Student: How does a binder hold on to a helical surface where arginine and lysine lie among histidines, small polar groups and a few hydrophobic side chains? That is the problem posed by this site on stage III sporulation protein D from Eubacteriales.

The target sequence is: MERNIERILREARYVLENKCTVREGAKKFGVSKSTFHADITYKLKDVDKETYEKVQRLMDYHFSIRHLRGGEATKRKYKQSKTPV

The starting nanobody is: QVQLVESGGGLVQAGGSLRLACIASGRTFSELDMAWFRQAPGKEREFVAAIDDDGDDIYYGESVKGRFTISRDNAKNTVYLQMNRLKPEDTAVYFCAAAEDYAPDPYNPGMYDFWGQGTQVTVSS

Modelled complex:
């Protein structure tokens, strides 16, 4: 089993359990944000498509509310709510 | 709301250098992905450089790679663009941009939520 597959699955489980953003997950796993994003997008899709689809709905949700988390609507609390839409 | 204010533009001879600065206000700068774009008269807006919130990922447009350096100072809420060996084709309005969340396609202006008004850089022959 490739070492990268094990990391990808741990990352995916962490994302789903914690409803975290790419920035939060990259920090947790000690990888760059681009590496984490690749792990939970196209790499995860090749490993476990069902988990990938759940993760992508969460990532789409985070992106859709990103403007509410910044500026005058800067809301770390929005990141903490982490509810898929 | 994040406000971005660029400075450091001006007129410079070909081969010269300029350092642009962009100061962010209105929220925590250390949570923003930052980029520079430019637009010359009659041309589409062009990606110049990007740096993520902690500096782990840095990107350059092909036409500026090796000549320009993006950097950030989170203590000063400032992103910089050091422009060396300037050419007349570098003449443009330079815009600072910021994204509130990770920008997976840093080359795409649609990733950025906030934009400065721009600073003019003119490189004469």
């Amino acid at each position: 089993m490739e070492r990268n597959i094990e990391r990808i699955l741990r990352e995916a489980r962490y994302v789903l359990e914690n409803k975290c953003t790419v920035r939060e997950g990259a920090k947790k796993f000690g990888v760059s944000k681009s590496t984490f994003h690749a792990d939970i997008t196209y790499k995860l899709k090749d490993v476990d498509k069902e988990t990938y689809e759940k993760v992508q709905r969460l990532m789409d949700y985070h992106f859709s509310i990103r403007h509410l988390r910044g500026g005058e609507a800067t809301k770390r609390k929005y990141k903490q709510s982490k509810t898929p839409v | 709301q994040v406000q971005l204010v660029e400075s450091g533009g001006g007129l410079v001879q070909a081969g010269g250098s300029l350092r642009l600065a962009c100061i962010a206000s209105g929220r925590t700068f250390s949570e923003l992905d930052m980029a520079w774009f430019r637009q010359a008269p009659g041309k589409e807006r062009e990606f110049v450089a990007a740096i993520d919130d902690d500096g782990d990922d840095i990107y350059y447009g092909e036409s500026v790679k090796g000549r320009f350096t993006i950097s950030r100072d989170n203590a000063k809420n400032t992103v910089y663009l050091q422009m060396n060996r300037l050419k007349p084709e570098d003449t443009a309005v330079y815009f600072c941009a910021a994204a509130e969340d990770y920008a997976p396609d840093p080359y795409n202006p649609g990733m950025y939520d906030f934009w400065g008004q721009g600073t003019q850089v003119t490189v004469s022959s």

Tutor: All the structures and binding effects we discuss are computed, and none is measured at the bench. Numbering runs sequentially along each chain, without an antibody scheme.

At the start, the binder's CDR1 loop meets target R23, while CDR2 surrounds target K33 with aspartates and touches S32 and S34. CDR3 spans the site, laying its Y102 against target V22, K33, S34 and H37 and pairing its D113 with target R66.

Student: What happens with the binder swaps D53W and D56H in CDR2?

Tutor: Predicted binding is weaker. Binder D53 had a salt bridge to target K33, and D56 rested against target S32. The variant has no reliable pose, so its contacts are unknown, though the larger rings may fit poorly here.

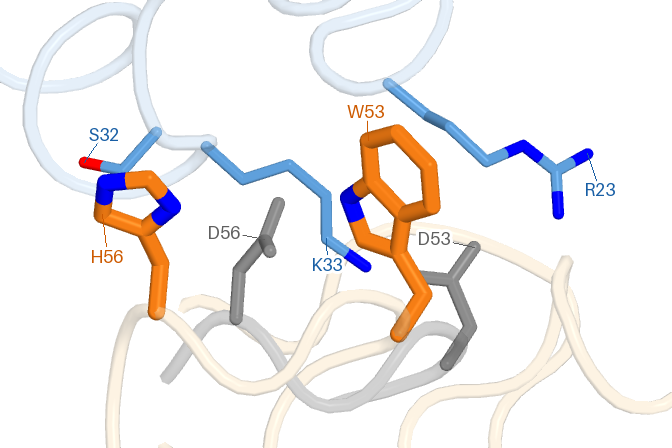
D53W and D56H near target R23, S32 and K33, with old side chains gray, new ones orange and target residues blue. In every panel, a dashed line is a polar contact in that particular model; only those that persist from model to model count as bonds in the text.

Student: And D57L in CDR2 with D101W in CDR3?

Tutor: This pair is predicted to destabilize the complex, and its placement is uncertain. Binder D57 hydrogen-bonded to the side chain and backbone of target S34, while D101 had a backbone hydrogen bond with target R23. Leucine's side chain cannot make hydrogen bonds, which may be part of the cost.

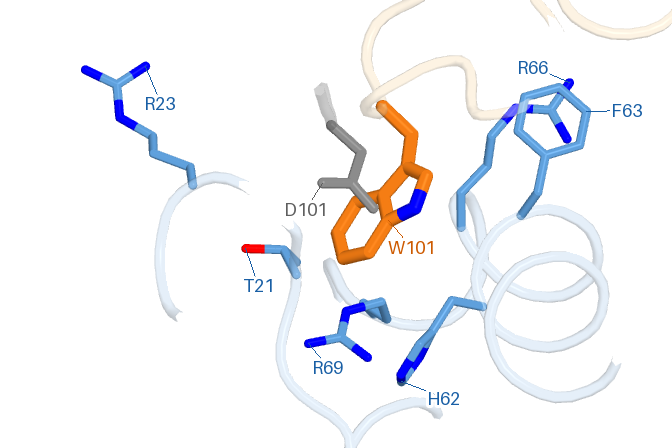
D101W beside target T21, R23, H62, F63, R66 and R69.

Student: What about E31D in CDR1 and E100Q in CDR3?

Tutor: Predicted binding is about the same. Binder position 31 keeps its backbone hydrogen bond to target R23. E100 only grazed the target, and Q100 merely brushes R23. The bond from binder D101 to R23 disappears without evident net cost, and the starting design stays.

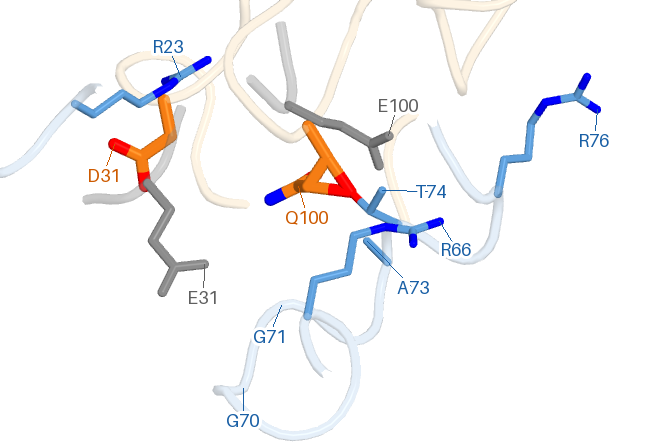
E100Q and E31D with target residues including R23, R66 and G70.

Student: Suppose E31D comes with D33F, also in CDR1, and D101Y.

Tutor: That variant has weaker predicted binding and no dependable pose. Phenylalanine cannot replace the salt bridge from binder D33 to target R23. This is a plausible cause, but positions 31 and 101, which both had backbone bonds with that arginine, change too.

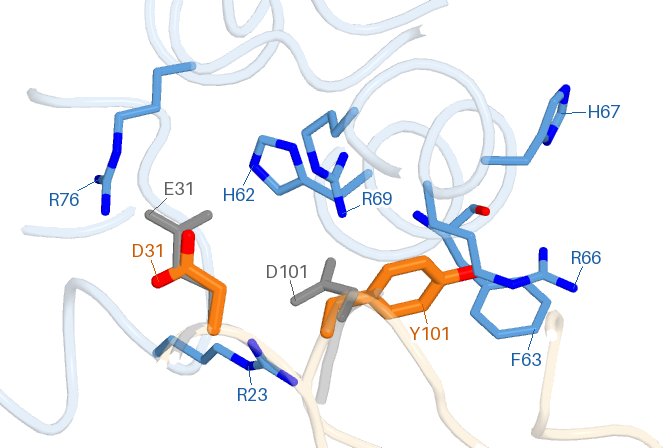
D101Y and E31D laid onto the earlier design's pose, near target R23, H62, F63 and R66.

Student: How do R27T in CDR1 and D53R fare?

Tutor: They are predicted to destabilize the complex. Binder R27 hardly reached target R69, whereas D53 paired with target K33. No trustworthy pose emerges, but a long, positive arginine could crowd and repel that lysine.

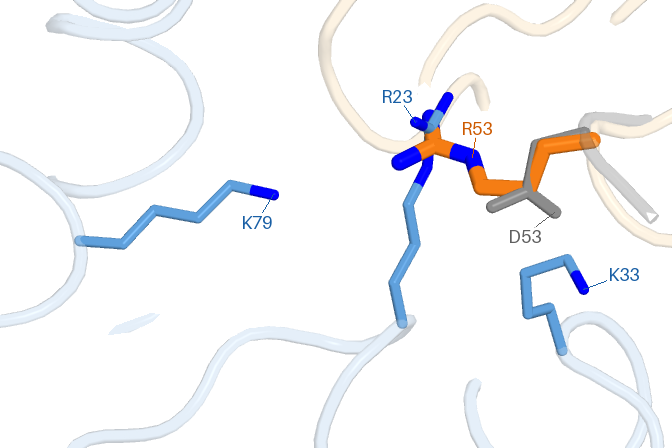
D53R overlaid on the earlier pose, with target R23, K33 and K79.

Student: What do E31R, D57E and the CDR3 swap P109E do?

Tutor: They leave predicted binding essentially unchanged and are not kept. The backbone bond from binder position 31 to target R23 survives the charge reversal. E57 retains the hydrogen bonds to target S34 and also leans against it, while position 109 has no lasting contact either way.

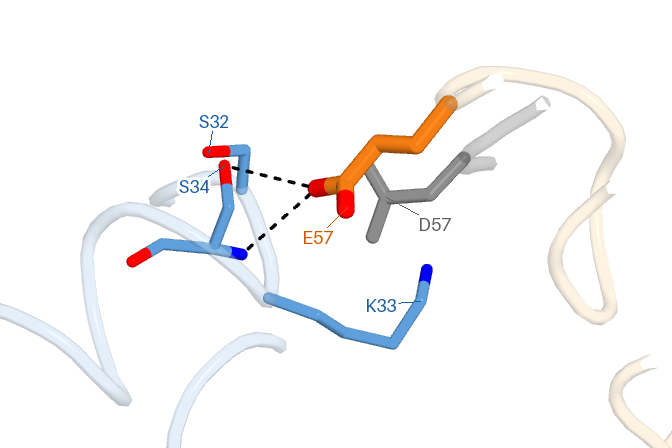
D57E beside target S32, K33 and S34.

Student: And D101Y with P104S, both in CDR3?

Tutor: Predicted binding is stronger, making this the best design so far. Where binder D101 offered a backbone bond to target R23, Y101 lies against target T21, H62, F63 and R66. An aromatic ring plausibly suits those rings and the arginine's long side chain. Binder S104 touches target H37 as proline did, and binder R27 gains a hydrogen bond to the backbone of target G70. Neither swap is isolated, and the earlier variant containing D101Y shows that tyrosine does not guarantee a gain.

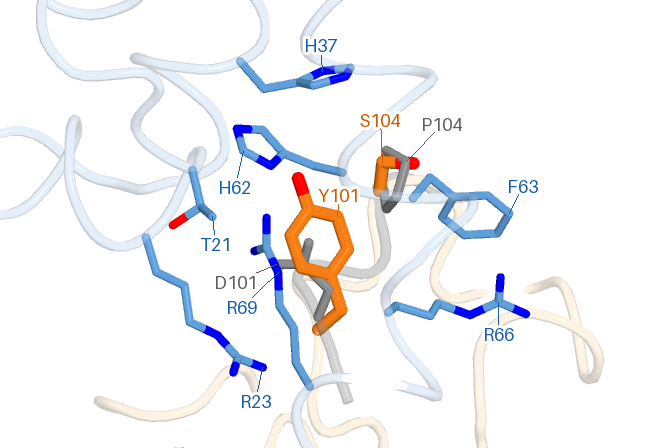
D101Y and P104S with target T21, H37, H62, F63 and R66.

Student: Carrying those two forward, what about D53W and S104T?

Tutor: Predicted binding becomes much weaker, with no clear pose. In this background binder D53 bridged to both R23 and K33 of the target, and S104 touched target H37. Tryptophan may again be too large at 53, although threonine's share is unknown.

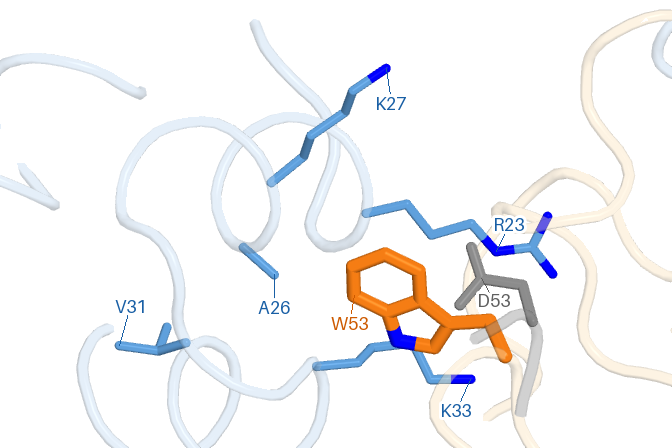
D53W among target R23, A26, K27, V31 and K33.

Student: What follows from R27I and D33I in CDR1?

Tutor: They are predicted to destabilize the complex greatly. Isoleucine side chains can supply neither binder R27's hydrogen bond to target G70 nor D33's salt bridge to target R23. The variant cannot be placed reliably, but a second setback involving D33 suggests that its charge matters.

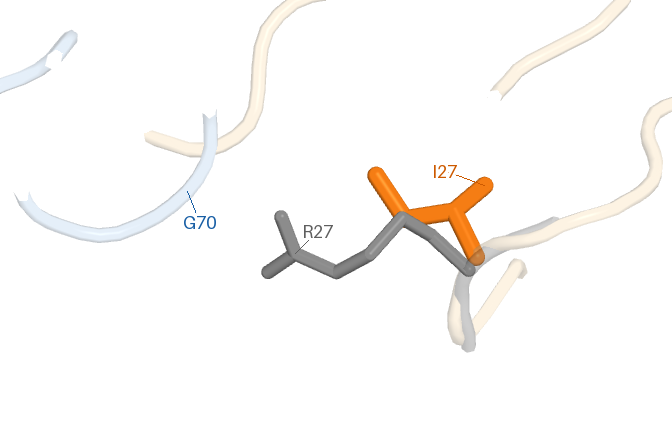
R27I laid onto the earlier pose beside target G70.

Student: How about D54W in CDR2 and Y102T in CDR3?

Tutor: Much weaker binding is predicted, and the pose is unresolved. Binder D54 formed a salt bridge with target K33, while Y102 covered target V22, K33 and H37. The swaps take both a charge partner and a broad ring away from the same lysine, and either loss could matter.

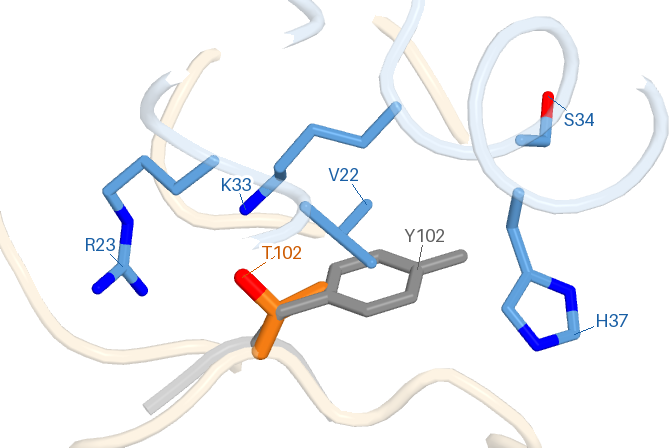
Y102T with target V22, R23, K33, S34 and H37.

Student: What if T28P in CDR1 joins E31D and D57E?

Tutor: There is no appreciable change in predicted binding, so the best design so far stands. Binder position 28 has no steady contact before or after, and D31 keeps the backbone bond to target R23. E57 adds a hydrogen bond to the backbone of target K33 while holding S34, without apparent net benefit.

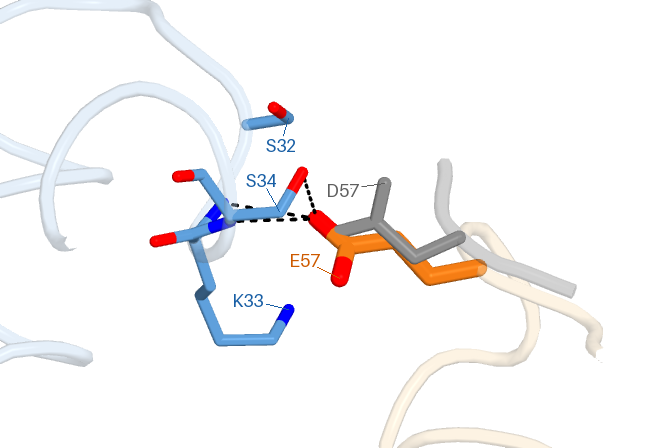
D57E next to target S32, K33 and S34.

Student: And E31D with the CDR3 swap A99I?

Tutor: Predicted binding is much stronger, and both swaps enter the best design so far. Binder position 99 trades a backbone bond to target R23 for packing against target R66, whose hydrocarbon stretch may suit isoleucine. D31 keeps its backbone bond to R23 and Y101 gains one, while binder E100 loses its own and R27 loses its bond to target G70. Since E31D has appeared in neutral variants, A99I seems the likelier contributor, but it is not tested alone.

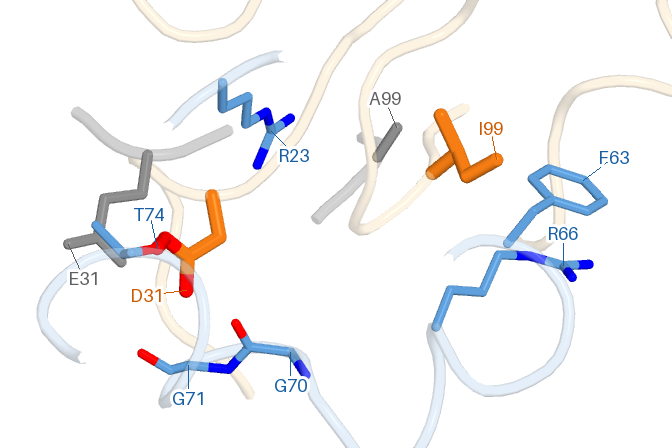
E31D and A99I with target residues including R23, F63 and R66.

Student: What does reverting with I99A and Y101D do?

Tutor: It is predicted to destabilize the complex severely, leaving no credible pose. Binder I99 rested on target R66, and Y101 on target T21, H62, F63 and R66. Alanine and aspartate probably cover too little of this patch. D31 and S104 remain, so they cannot sustain the gains by themselves.

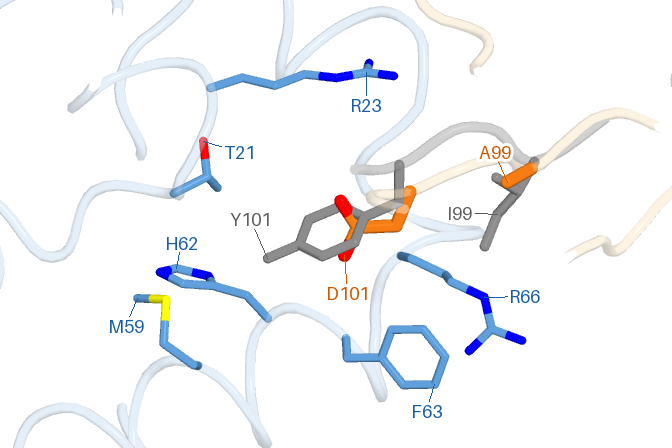
Y101D and I99A overlaid on the earlier pose, near target T21, H62, F63 and R66.

Student: What about two tyrosines in CDR2, D53Y and D54Y?

Tutor: Predicted binding is far weaker. Both binder aspartates had salt bridges to target K33, and D53 also paired with target R23. The new contacts cannot be trusted, but crowding by the rings, or losing two neighboring charges together, could account for it.

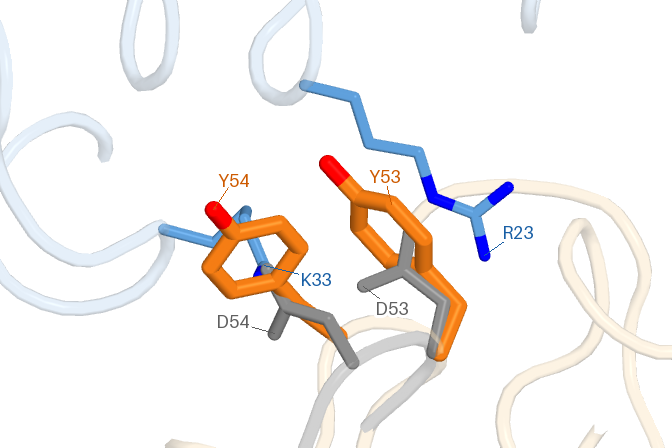
D53Y and D54Y laid onto the earlier pose, with target R23 and K33.

Student: And two asparagines, R27N and D53N?

Tutor: Predicted binding holds about level, and the swaps are not retained. Binder R27 only skimmed the target, and N27 makes no stable contact. N53 still lies against target R23 but loses the salt bridges to R23 and K33. The charge at 53 therefore looks dispensable here, perhaps because binder D52 and D54 remain. Size better explains the pattern, since asparagine is compact, unlike tryptophan, tyrosine and arginine.

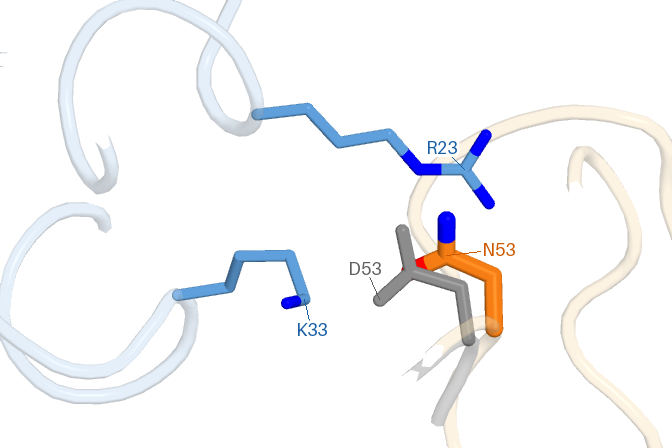
D53N beside target R23 and K33.

Student: How do T28P and D57E fare with Y107R in CDR3?

Tutor: Together they are predicted to stabilize the complex, and this becomes the best design so far. Binder D57 engaged only target S34, whereas the longer E57 also hydrogen-bonds to target S32 and the backbone of K33. Binder D56 loses a salt bridge to K33, and positions 28 and 107 have no persistent contact before or after. Glutamate's reach may help, but D57E has twice been part of neutral variants, so the contacts do not fully explain the gain.

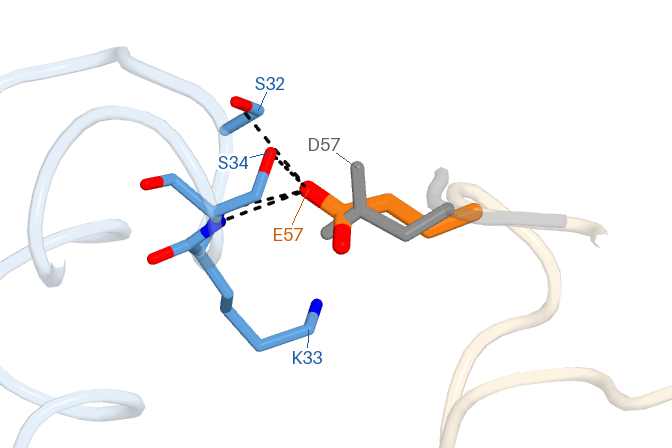
D57E with target S32, K33 and S34.

Student: From there, what do Y101W and D113R in CDR3 do?

Tutor: They make predicted binding much weaker. Binder D113 had a salt bridge to target R66 and a hydrogen bond to target H67, while R113 puts a positive charge near R66. W101 preserves most of tyrosine's contacts, missing target R69. Binder I99 also leaves R66, and E57 loses its bond to target S32. Repulsion is the likelier culprit, though tryptophan is not cleared.

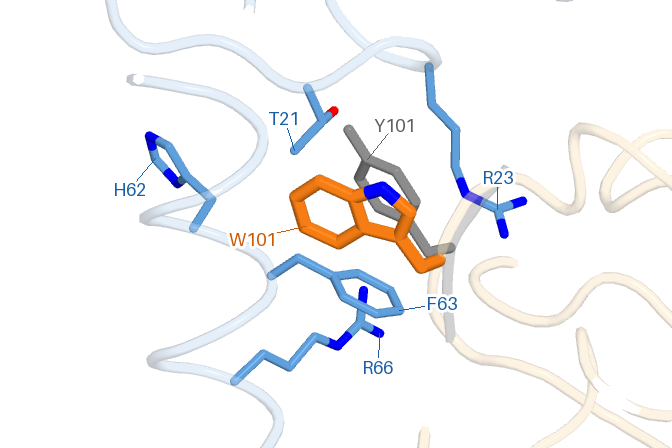
Y101W with the old binder laid onto the new pose, near target T21, R23, H62, F63 and R66.

Student: What about L32Q and D33Y in CDR1, plus E100F?

Tutor: A large destabilization of the complex is predicted, with no settled pose. Binder L32 scarcely met target R23, but D33 had its salt bridge there, and E100 hydrogen-bonded to target H67. Rings replace both acids, so the loss of those polar contacts is a reasonable explanation.

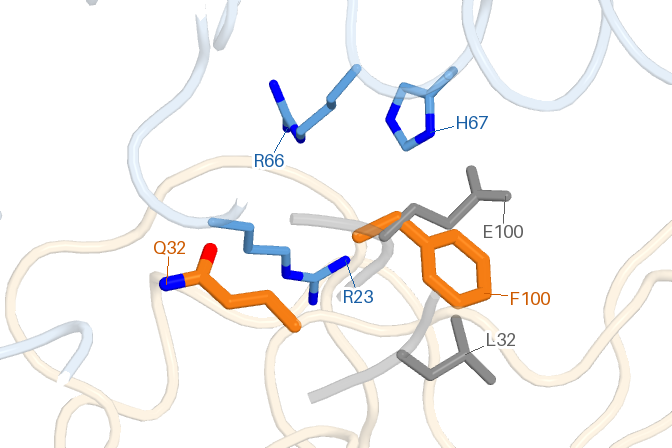
E100F and L32Q overlaid on the earlier pose, with target R23, R66 and H67.

Student: And R27T with S104N?

Tutor: Predicted binding is much the same, so neither is kept. Binder position 27 has no regular contact in either form. N104 adds a hydrogen bond to target H37 while still resting against it, but binder E57 loses its bond to target S32, and the two changes may offset each other.

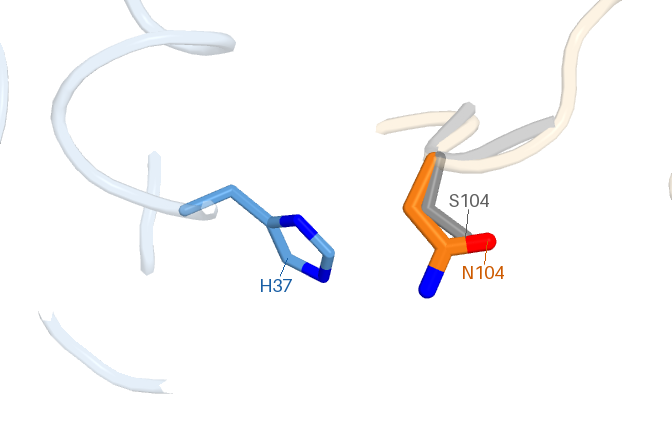
S104N beside target H37.

Student: Which design is best overall?

Tutor: It carries T28P, E31D, D57E, A99I, D101Y, P104S and Y107R. Its predicted binding is much stronger than the starting design's, and confidence in its modelled interface is moderate.

Its sequence is: QVQLVESGGGLVQAGGSLRLACIASGRPFSDLDMAWFRQAPGKEREFVAAIDDDGDEIYYGESVKGRFTISRDNAKNTVYLQMNRLKPEDTAVYFCAAIEYYASDPRNPGMYDFWGQGTQVTVSS

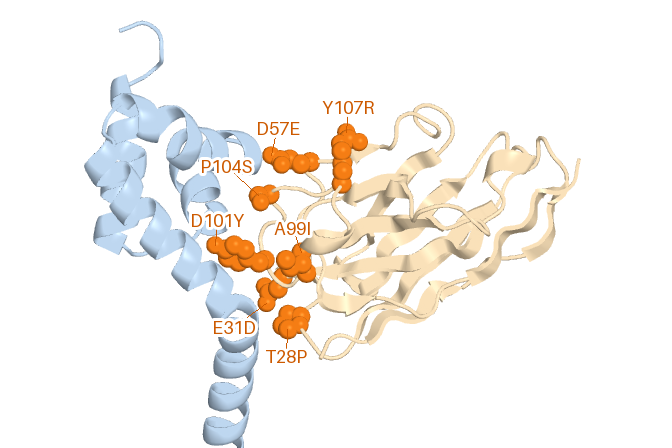
The whole final complex, with the target pale blue, the binder pale orange and side chains that differ from the start as orange spheres.

Student: So what does this target want from a binder?

Tutor: The predictions favor acids facing its positive charges: binder D33 at target R23, D52 and D54 at K33, and D113 at R66. Binder position 53 appears to need a compact side chain, either aspartate or asparagine. An acid at binder 57 suits target S34 and the nearby backbone, with glutamate reaching further.

They also favor packing from CDR3: binder I99 against target F63 and R66, Y101 across T21, H62, F63, R66 and R69, and Y102 over V22, K33 and H37. Binder positions 27, 31 and 104 seem more tolerant.

Because the swaps come in groups, these assignments remain inferences. Still, the predictions argue against bulky residues at binder 53 and 54, hydrophobic replacements for the acids at 33 and 57, smaller side chains at 99, 101 and 102, and a positive charge at 113.